An arginine projecting from a helix marked the site on the target, a glutaredoxin from an unclassified member of the Straboviridae. Around it lay asparagines, a small hydrophobic patch and further arginines. Edits were tried in turn on a 92-residue minibinder, and each variant was compared with the best design up to that point, called the parent sequence. All structures and outcomes described here were computed, and none was measured in an experiment.

Target sequence: MFTVYGYEPSVYNCPPCNNSKRLLDAQQQEYDFVSVAKTKDATGAPVLDESVVGKLESLLGTRRMTMPQIFHNGKHVGGFDQLRDYVRTIK

Starting binder sequence: GEREPLHLIIKYKDKDGKERYLLVYVSYEEEDGEIEFNWETINVLESEEDAVEEAEDFNGPYYISEGTISDPDDEEEVKKAVKEALKKYLNQ

Modelled complex:
């Protein structure tokens, strides 16, 4: 069971988030998607969901992170590039 | 088919003359004789073999063509190259 933390496209365009979801779909892998932002502010910038980011910070030990952040059965996989390599190992 | 994810692999030479392969996802539709499309860059690869391997992970059709790109981060230049590659794909 994969979990993908990232930006919902309606809030912020995140090509590697989108590519990760498309890759998991193509590999017939189930996943949950968790948005790190709920809304945009008045300038159109994403407003982070602090409860989600806080959980992710706890899991990774840092707030300095890029999106997406992907887990498989609780194990940290990484971002899109790591997911691509990872799915090739579980075929 | 047209309902499955389409990936385009665009072979180009970068500013240093090195061959590169831009892998993009494309979503398109025809409306009133016009083609509207959106695209997202997946990766820039150094060989056709690597680009094909990555495209195949998405389990859909892919199409290889040559294009003119000097900066793969230039959205307008890439959009033009993607449009030309898509037109070639749809006209075969």
């Amino acid at each position: 069971m994969f979990t993908v933390y990232g930006y919902e496209p309606s809030v912020y365009n995140c090509p590697p988030c989108n590519n990760s979801k498309r890759l998991l779909d193509a590999q017939q892998q189930e996943y949950d998607f968790v948005s790190v932002a709920k809304t945009k502010d008045a300038t159109g910038a994403p407003v982070l969901d602090e409860s989600v980011v806080g959980k992710l910070e706890s899991l990774l030990g840092t707030r300095r992170m890029t999106m997406p952040q992907i887990f498989h059965n609780g194990k940290h996989v990484g971002g899109f590039d790591q997911l691509r390599d990872y799915v090739r190992t579980i075929k | 088919g047209e309902r499955e994810p389409l990936h385009l692999i665009i072979k180009y030479k970068d500013k240093d003359g090195k061959e590169r392969y831009l892998l993009v996802y494309v979503s398109y539709e025809e409306e009133d004789g016009e083609i509207e499309f959106n695209w997202e860059t997946i990766n820039v690869l150094e060989s056709e073999e690597d680009a094909v391997e990555e495209a195949e992970d998405f389990n859909g059709p892919y199409y290889i063509s040559e294009g003119t790109i000097s900066d793969p981060d230039d959205e307008e230049e890439v959009k033009k190259a993607v449009k030309e590659a898509l037109k070639k794909y749809l006209n075969q």

In the starting model, the binder's second strand laid Y25 against that arginine, target R22. On the third strand, binder E40 formed a salt bridge with R22, T41 made a backbone hydrogen bond to target N19, and I42 rested on target F80. From the binder's first helix, E53, E54 and D57 faced target R84 and R88, while F58 lay against target R22, L23 and F80. Just beyond, binder N59 hydrogen-bonded to the backbone of target A26.

After a swap of E to T at position 75, predicted binding was better than that of the starting design. Neither residue, on the binder's second helix, made a lasting contact with the target, so the interface did not explain the gain. This variant became the parent sequence.

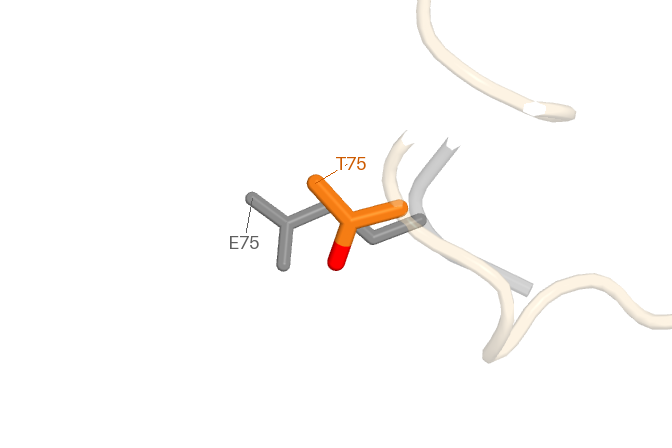
E to T at position 75, with no target residue near enough to draw; close-ups show the old side chain in gray, the new in orange and target residues in blue. Dashes in these pictures mark polar contacts in a single prediction; the discussion ignores those that don't recur across predictions.

With E to W at position 40, the modelled grip on the target loosened sharply. The glutamate had touched target P15 and N18, hydrogen-bonded to N18 and paired with R22, whereas the tryptophan variant could not be placed reliably. A bulky, neutral ring probably suited this polar spot poorly, and E40 was kept.

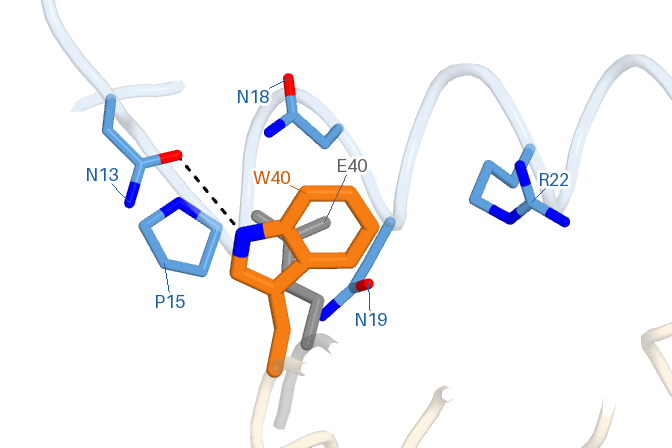
E to W at position 40, with target P15, N18 and R22.

The variant with E to Q at position 54 was predicted to bind far less tightly than the parent sequence. Binder E54 had lain against target F80 and R84 and formed a salt bridge with R84; glutamine only touched R84. Binder I42 also lost target N19, and binder N43 lost its hydrogen bond to target D81. Since the two side chains are similar in size, the missing charge was the likely cause, and the swap was dropped.

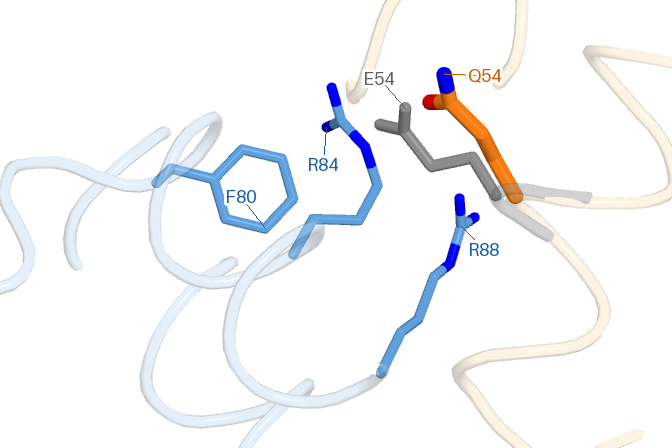
E to Q at position 54, with target F80, R84 and R88.

Predicted binding was much worse after E to D at position 40, F to L at position 58 and N to I at position 59. No dependable arrangement of the complex emerged. Leucine offered less surface than binder F58 to target R22, L23 and F80, and isoleucine lacked the polar group with which binder N59 could reach the backbone of target A26. No single swap could be blamed, and the set was discarded.

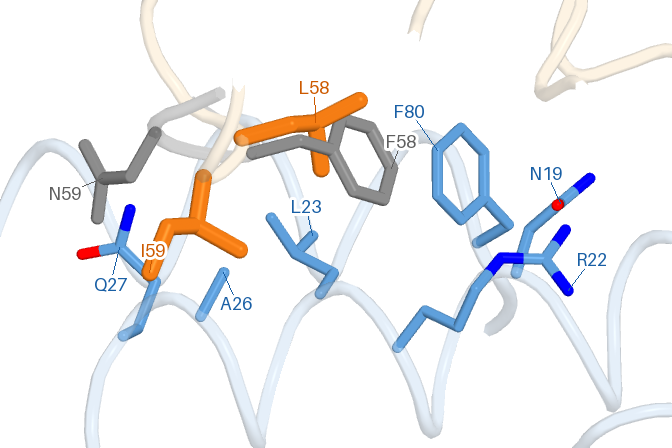
F to L at position 58 and N to I at position 59, laid onto the parent's pose, with target R22, L23, A26 and F80.

A swap of N to M at position 43 greatly loosened the computed grip. This third-strand residue traded its hydrogen bond to target D81 for contact with target R84. Binder E54 no longer lay against R84 and gained a salt bridge to target R88, while binder E53 lost its own, and binder I42 left target N19. The long methionine may have crowded its neighbours around R84. N43 was kept.

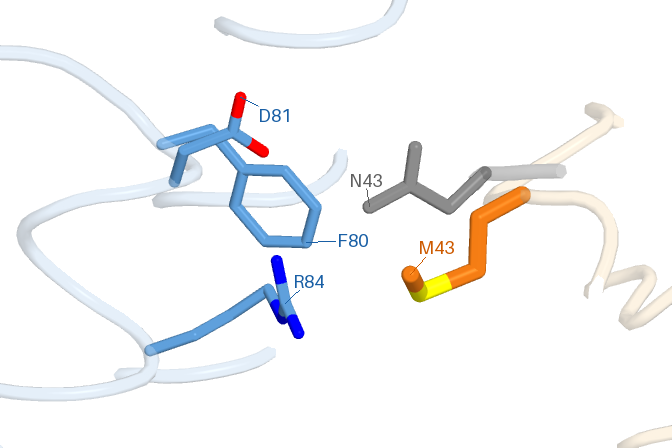
N to M at position 43, with target F80, D81 and R84.

With T to P at position 41 and E to K at position 84, the complex was predicted to bind more tightly than the parent sequence. Binder P41 preserved the backbone hydrogen bond to target N19, and the binder's position 84, on its second helix, had no stable target contact before or after. Proline may have stiffened the strand, but the contacts did not account for the gain or separate the swaps. Both entered the parent sequence.

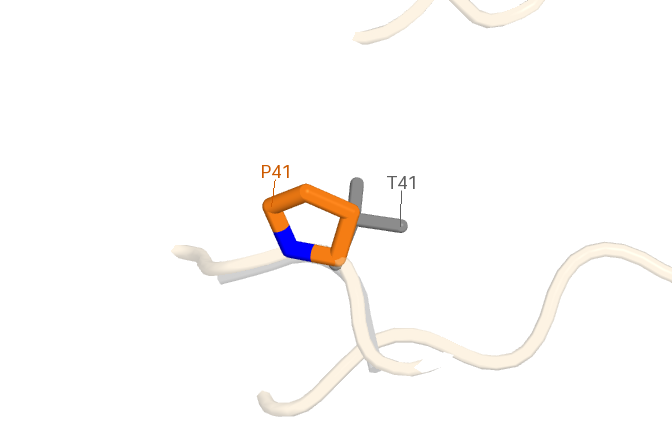
T to P at position 41, with no target residue near enough to draw.

Modelled binding after I to P at position 42 and E to D at position 54 was far worse than that of the parent sequence. Proline gave up the isoleucine's contacts with target N19 and F80, and the shorter aspartate paired with target R88 instead of R84. The binder shifted: its P5 met target R22, its H7 hydrogen-bonded to R84, its Y25 moved from R22 to N19, and its E40 lost target P15 and the hydrogen bond to N18. Either swap could have unseated it, and neither was retained.

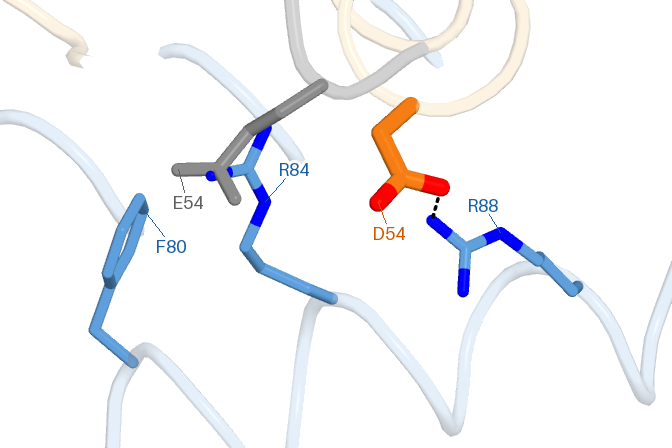
E to D at position 54, with target F80, R84 and R88.

The expected grip loosened markedly with Y to E at position 25, I to S at position 42 and E to D at position 53. The model gave no trustworthy placement. The swaps removed a ring from target R22, took a hydrophobic side chain from target N19 and F80, and shortened the acid paired with target R88. Their effects could not be separated, and all were dropped.

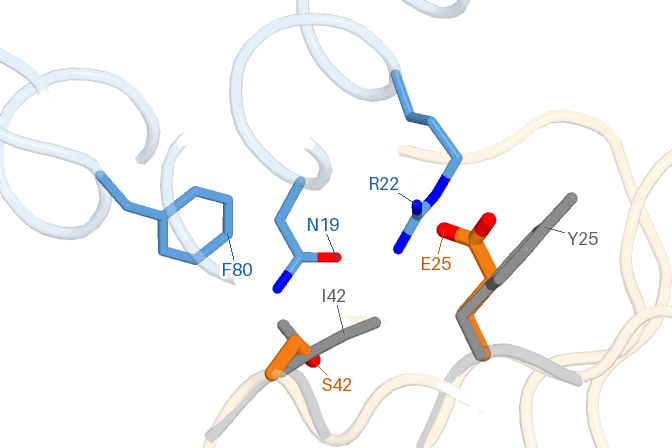
I to S at position 42 and Y to E at position 25, laid onto the parent's pose, with target N19, R22 and F80.

The variant with Y to D at position 25 was computed to bind much less tightly than the parent sequence. Aspartate still touched target R22 and even added a salt bridge to it, although binder E54 lost contact with target F80. The charge pair apparently could not replace the broad face that tyrosine offers an arginine, so Y25 stayed.

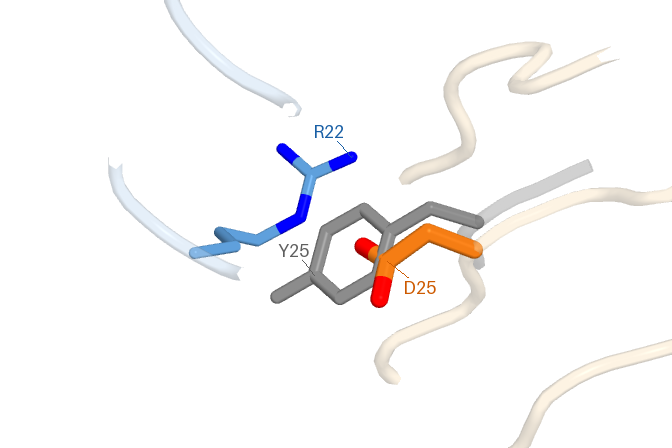
Y to D at position 25, with target R22.

When E to Q at position 54 was tried again, now alongside P41 and K84, predicted binding was far worse than that of the parent sequence. The salt bridge to target R84 and the contact with target F80 again vanished. So did the links from binder I42, N43 and E53 to target N19, D81 and R88, respectively. The repeat supported a need for negative charge here, and E54 remained.

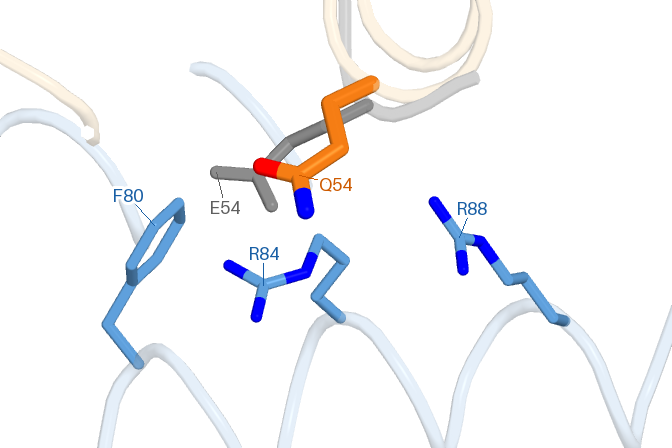
E to Q at position 54, with target F80, R84 and R88.

The modelled grip tightened with E to D at position 40, N to S at position 43 and D to L at position 57. Binder D40 kept the contact with target P15, the hydrogen bond to N18 and the salt bridge with R22, and binder P41 now reached P15 too. Binder S43 gave up the hydrogen bond to target D81 and only grazed the surface. Binder L57 kept the backbone hydrogen bond to target Q27 and replaced a salt bridge to R88 with packing against target L23 and R88. Binder E53 also lost its bridge to R88, and binder E54 left target F80. Added hydrophobic contact may have outweighed these losses, although no swap was isolated. All three joined the parent sequence.

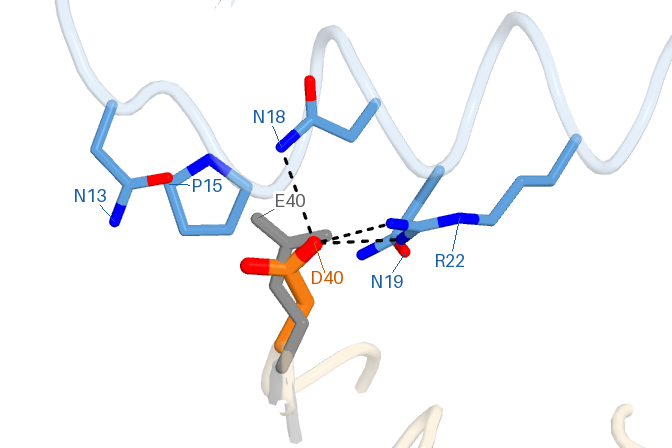
E to D at position 40, with target P15, N18 and R22.

With Y to E at position 25, the complex was expected to bind far less tightly than the parent sequence. Like aspartate, glutamate touched target R22 and formed a salt bridge with it. However, binder D40 and P41 lost target P15, and D40 lost its hydrogen bond to target N18. The ring may have helped hold this edge of the interface in place, and it was retained.

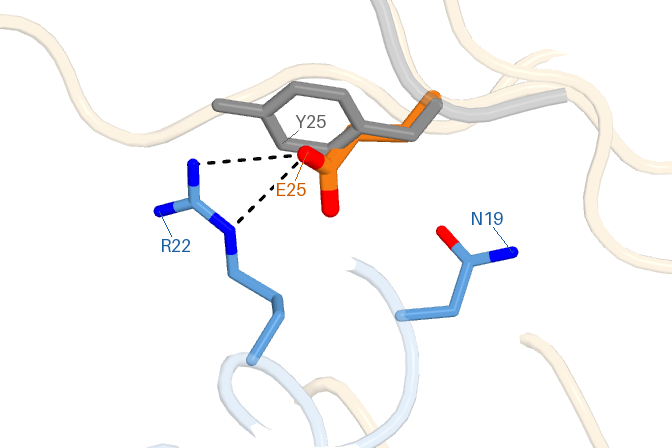
Y to E at position 25, with target N19 and R22.

Predicted binding was worse after P to I at position 41, D to N at position 71 and P to V at position 72. Binder I41 kept the backbone hydrogen bond to target N19 but lost the proline's contact with target P15. The other positions lay in a binder loop with no persistent target contact. The lost packing was a plausible cause, though effects of the loop could not be excluded. The parent sequence was unchanged.

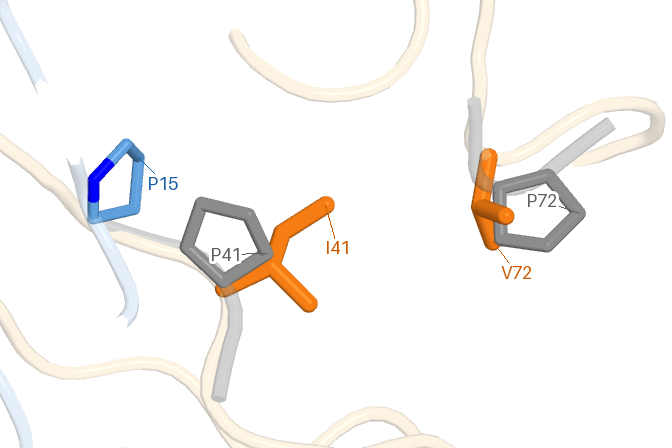
P to I at position 41 and P to V at position 72, with target P15.

A swap of Y to K at position 25 loosened the predicted grip considerably. Lysine touched target R22 but brought a like charge close to it, and binder D40 lost its links to target P15, N18 and R22. Binder E53 and E54 regained target R88 and F80, respectively. Repulsion may have contributed, but the acids had also fared badly here, which pointed to loss of the ring as the shared cause. The swap was rejected.

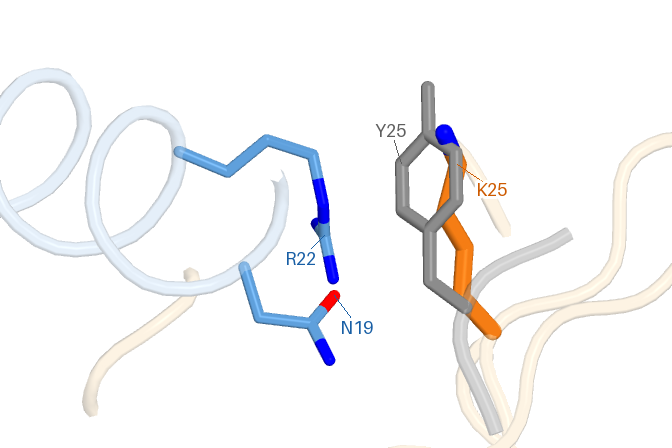
Y to K at position 25, with target N19 and R22.

The variant with D to Y at position 40 and L to E at position 57 was modelled to bind much less tightly than the parent sequence. Binder Y40 merely brushed target N13 and N18, without the aspartate's hydrogen bond or its salt bridge to R22. Binder E57 kept the backbone bond to target Q27 and paired with R88, but left L23. Binder P41 lost target P15, while binder H7 gained a hydrogen bond to R22. The result echoed tryptophan at position 40, though either swap could have contributed, and both were discarded.

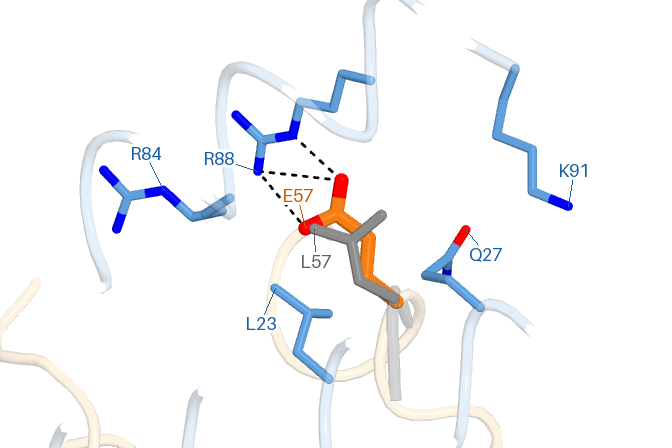
L to E at position 57, with target L23, Q27 and R88.

Computed binding after Y to M at position 25, E to Q at position 54 and L to F at position 57 was far worse than that of the parent sequence. The binder could not be positioned with any certainty. The swaps removed the ring beside target R22 and the charge facing target R84, both costly in earlier variants, so phenylalanine at position 57 could not be judged. None was carried forward.

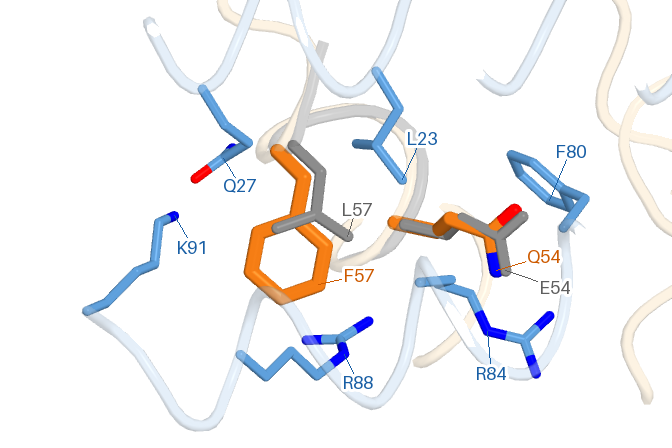
L to F at position 57 and E to Q at position 54, laid onto the parent's pose, with target L23, F80, R84 and R88.

The best design overall differed from the start by D40, P41, S43, L57, T75 and K84. It was predicted to bind far better than the starting design, and its interface was modelled with confidence.

Final binder sequence: GEREPLHLIIKYKDKDGKERYLLVYVSYEEEDGEIEFNWDPISVLESEEDAVEEAELFNGPYYISEGTISDPDDTEEVKKAVKKALKKYLNQ

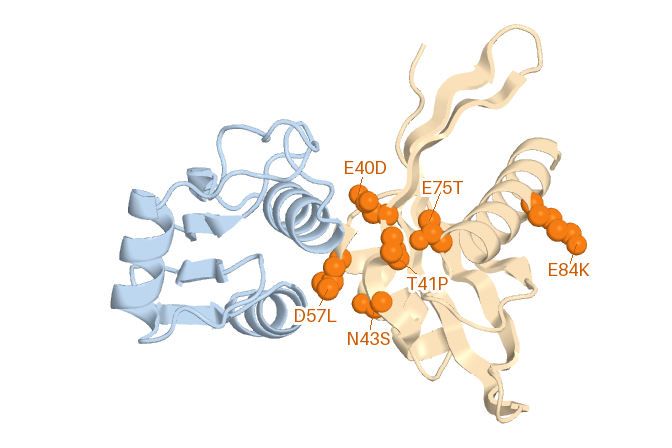
The final complex, with the target in pale blue, the binder in pale orange and the side chains that differ from the start as orange spheres.

For this target, the predictions favored meeting R22 with both a ring and an acid: tyrosine at binder position 25, and aspartate or glutamate at position 40, which also hydrogen-bonded to target N18. They favored glutamate at binder position 54, paired with target R84. The best model also placed binder P41 against target P15, I42 against N19 and F80, L57 against L23 and R88, and F58 against R22, L23 and F80, with binder N59 bonded to the backbone of A26. A small polar residue sat at position 43. Support for these latter choices was less direct, because it came from combined swaps. The predictions argued against charged replacements for binder Y25, large aromatics at position 40, methionine at position 43 and glutamine at position 54. Although the site was rich in arginine, they did not reward a new salt bridge that came at the expense of the tyrosine's packing.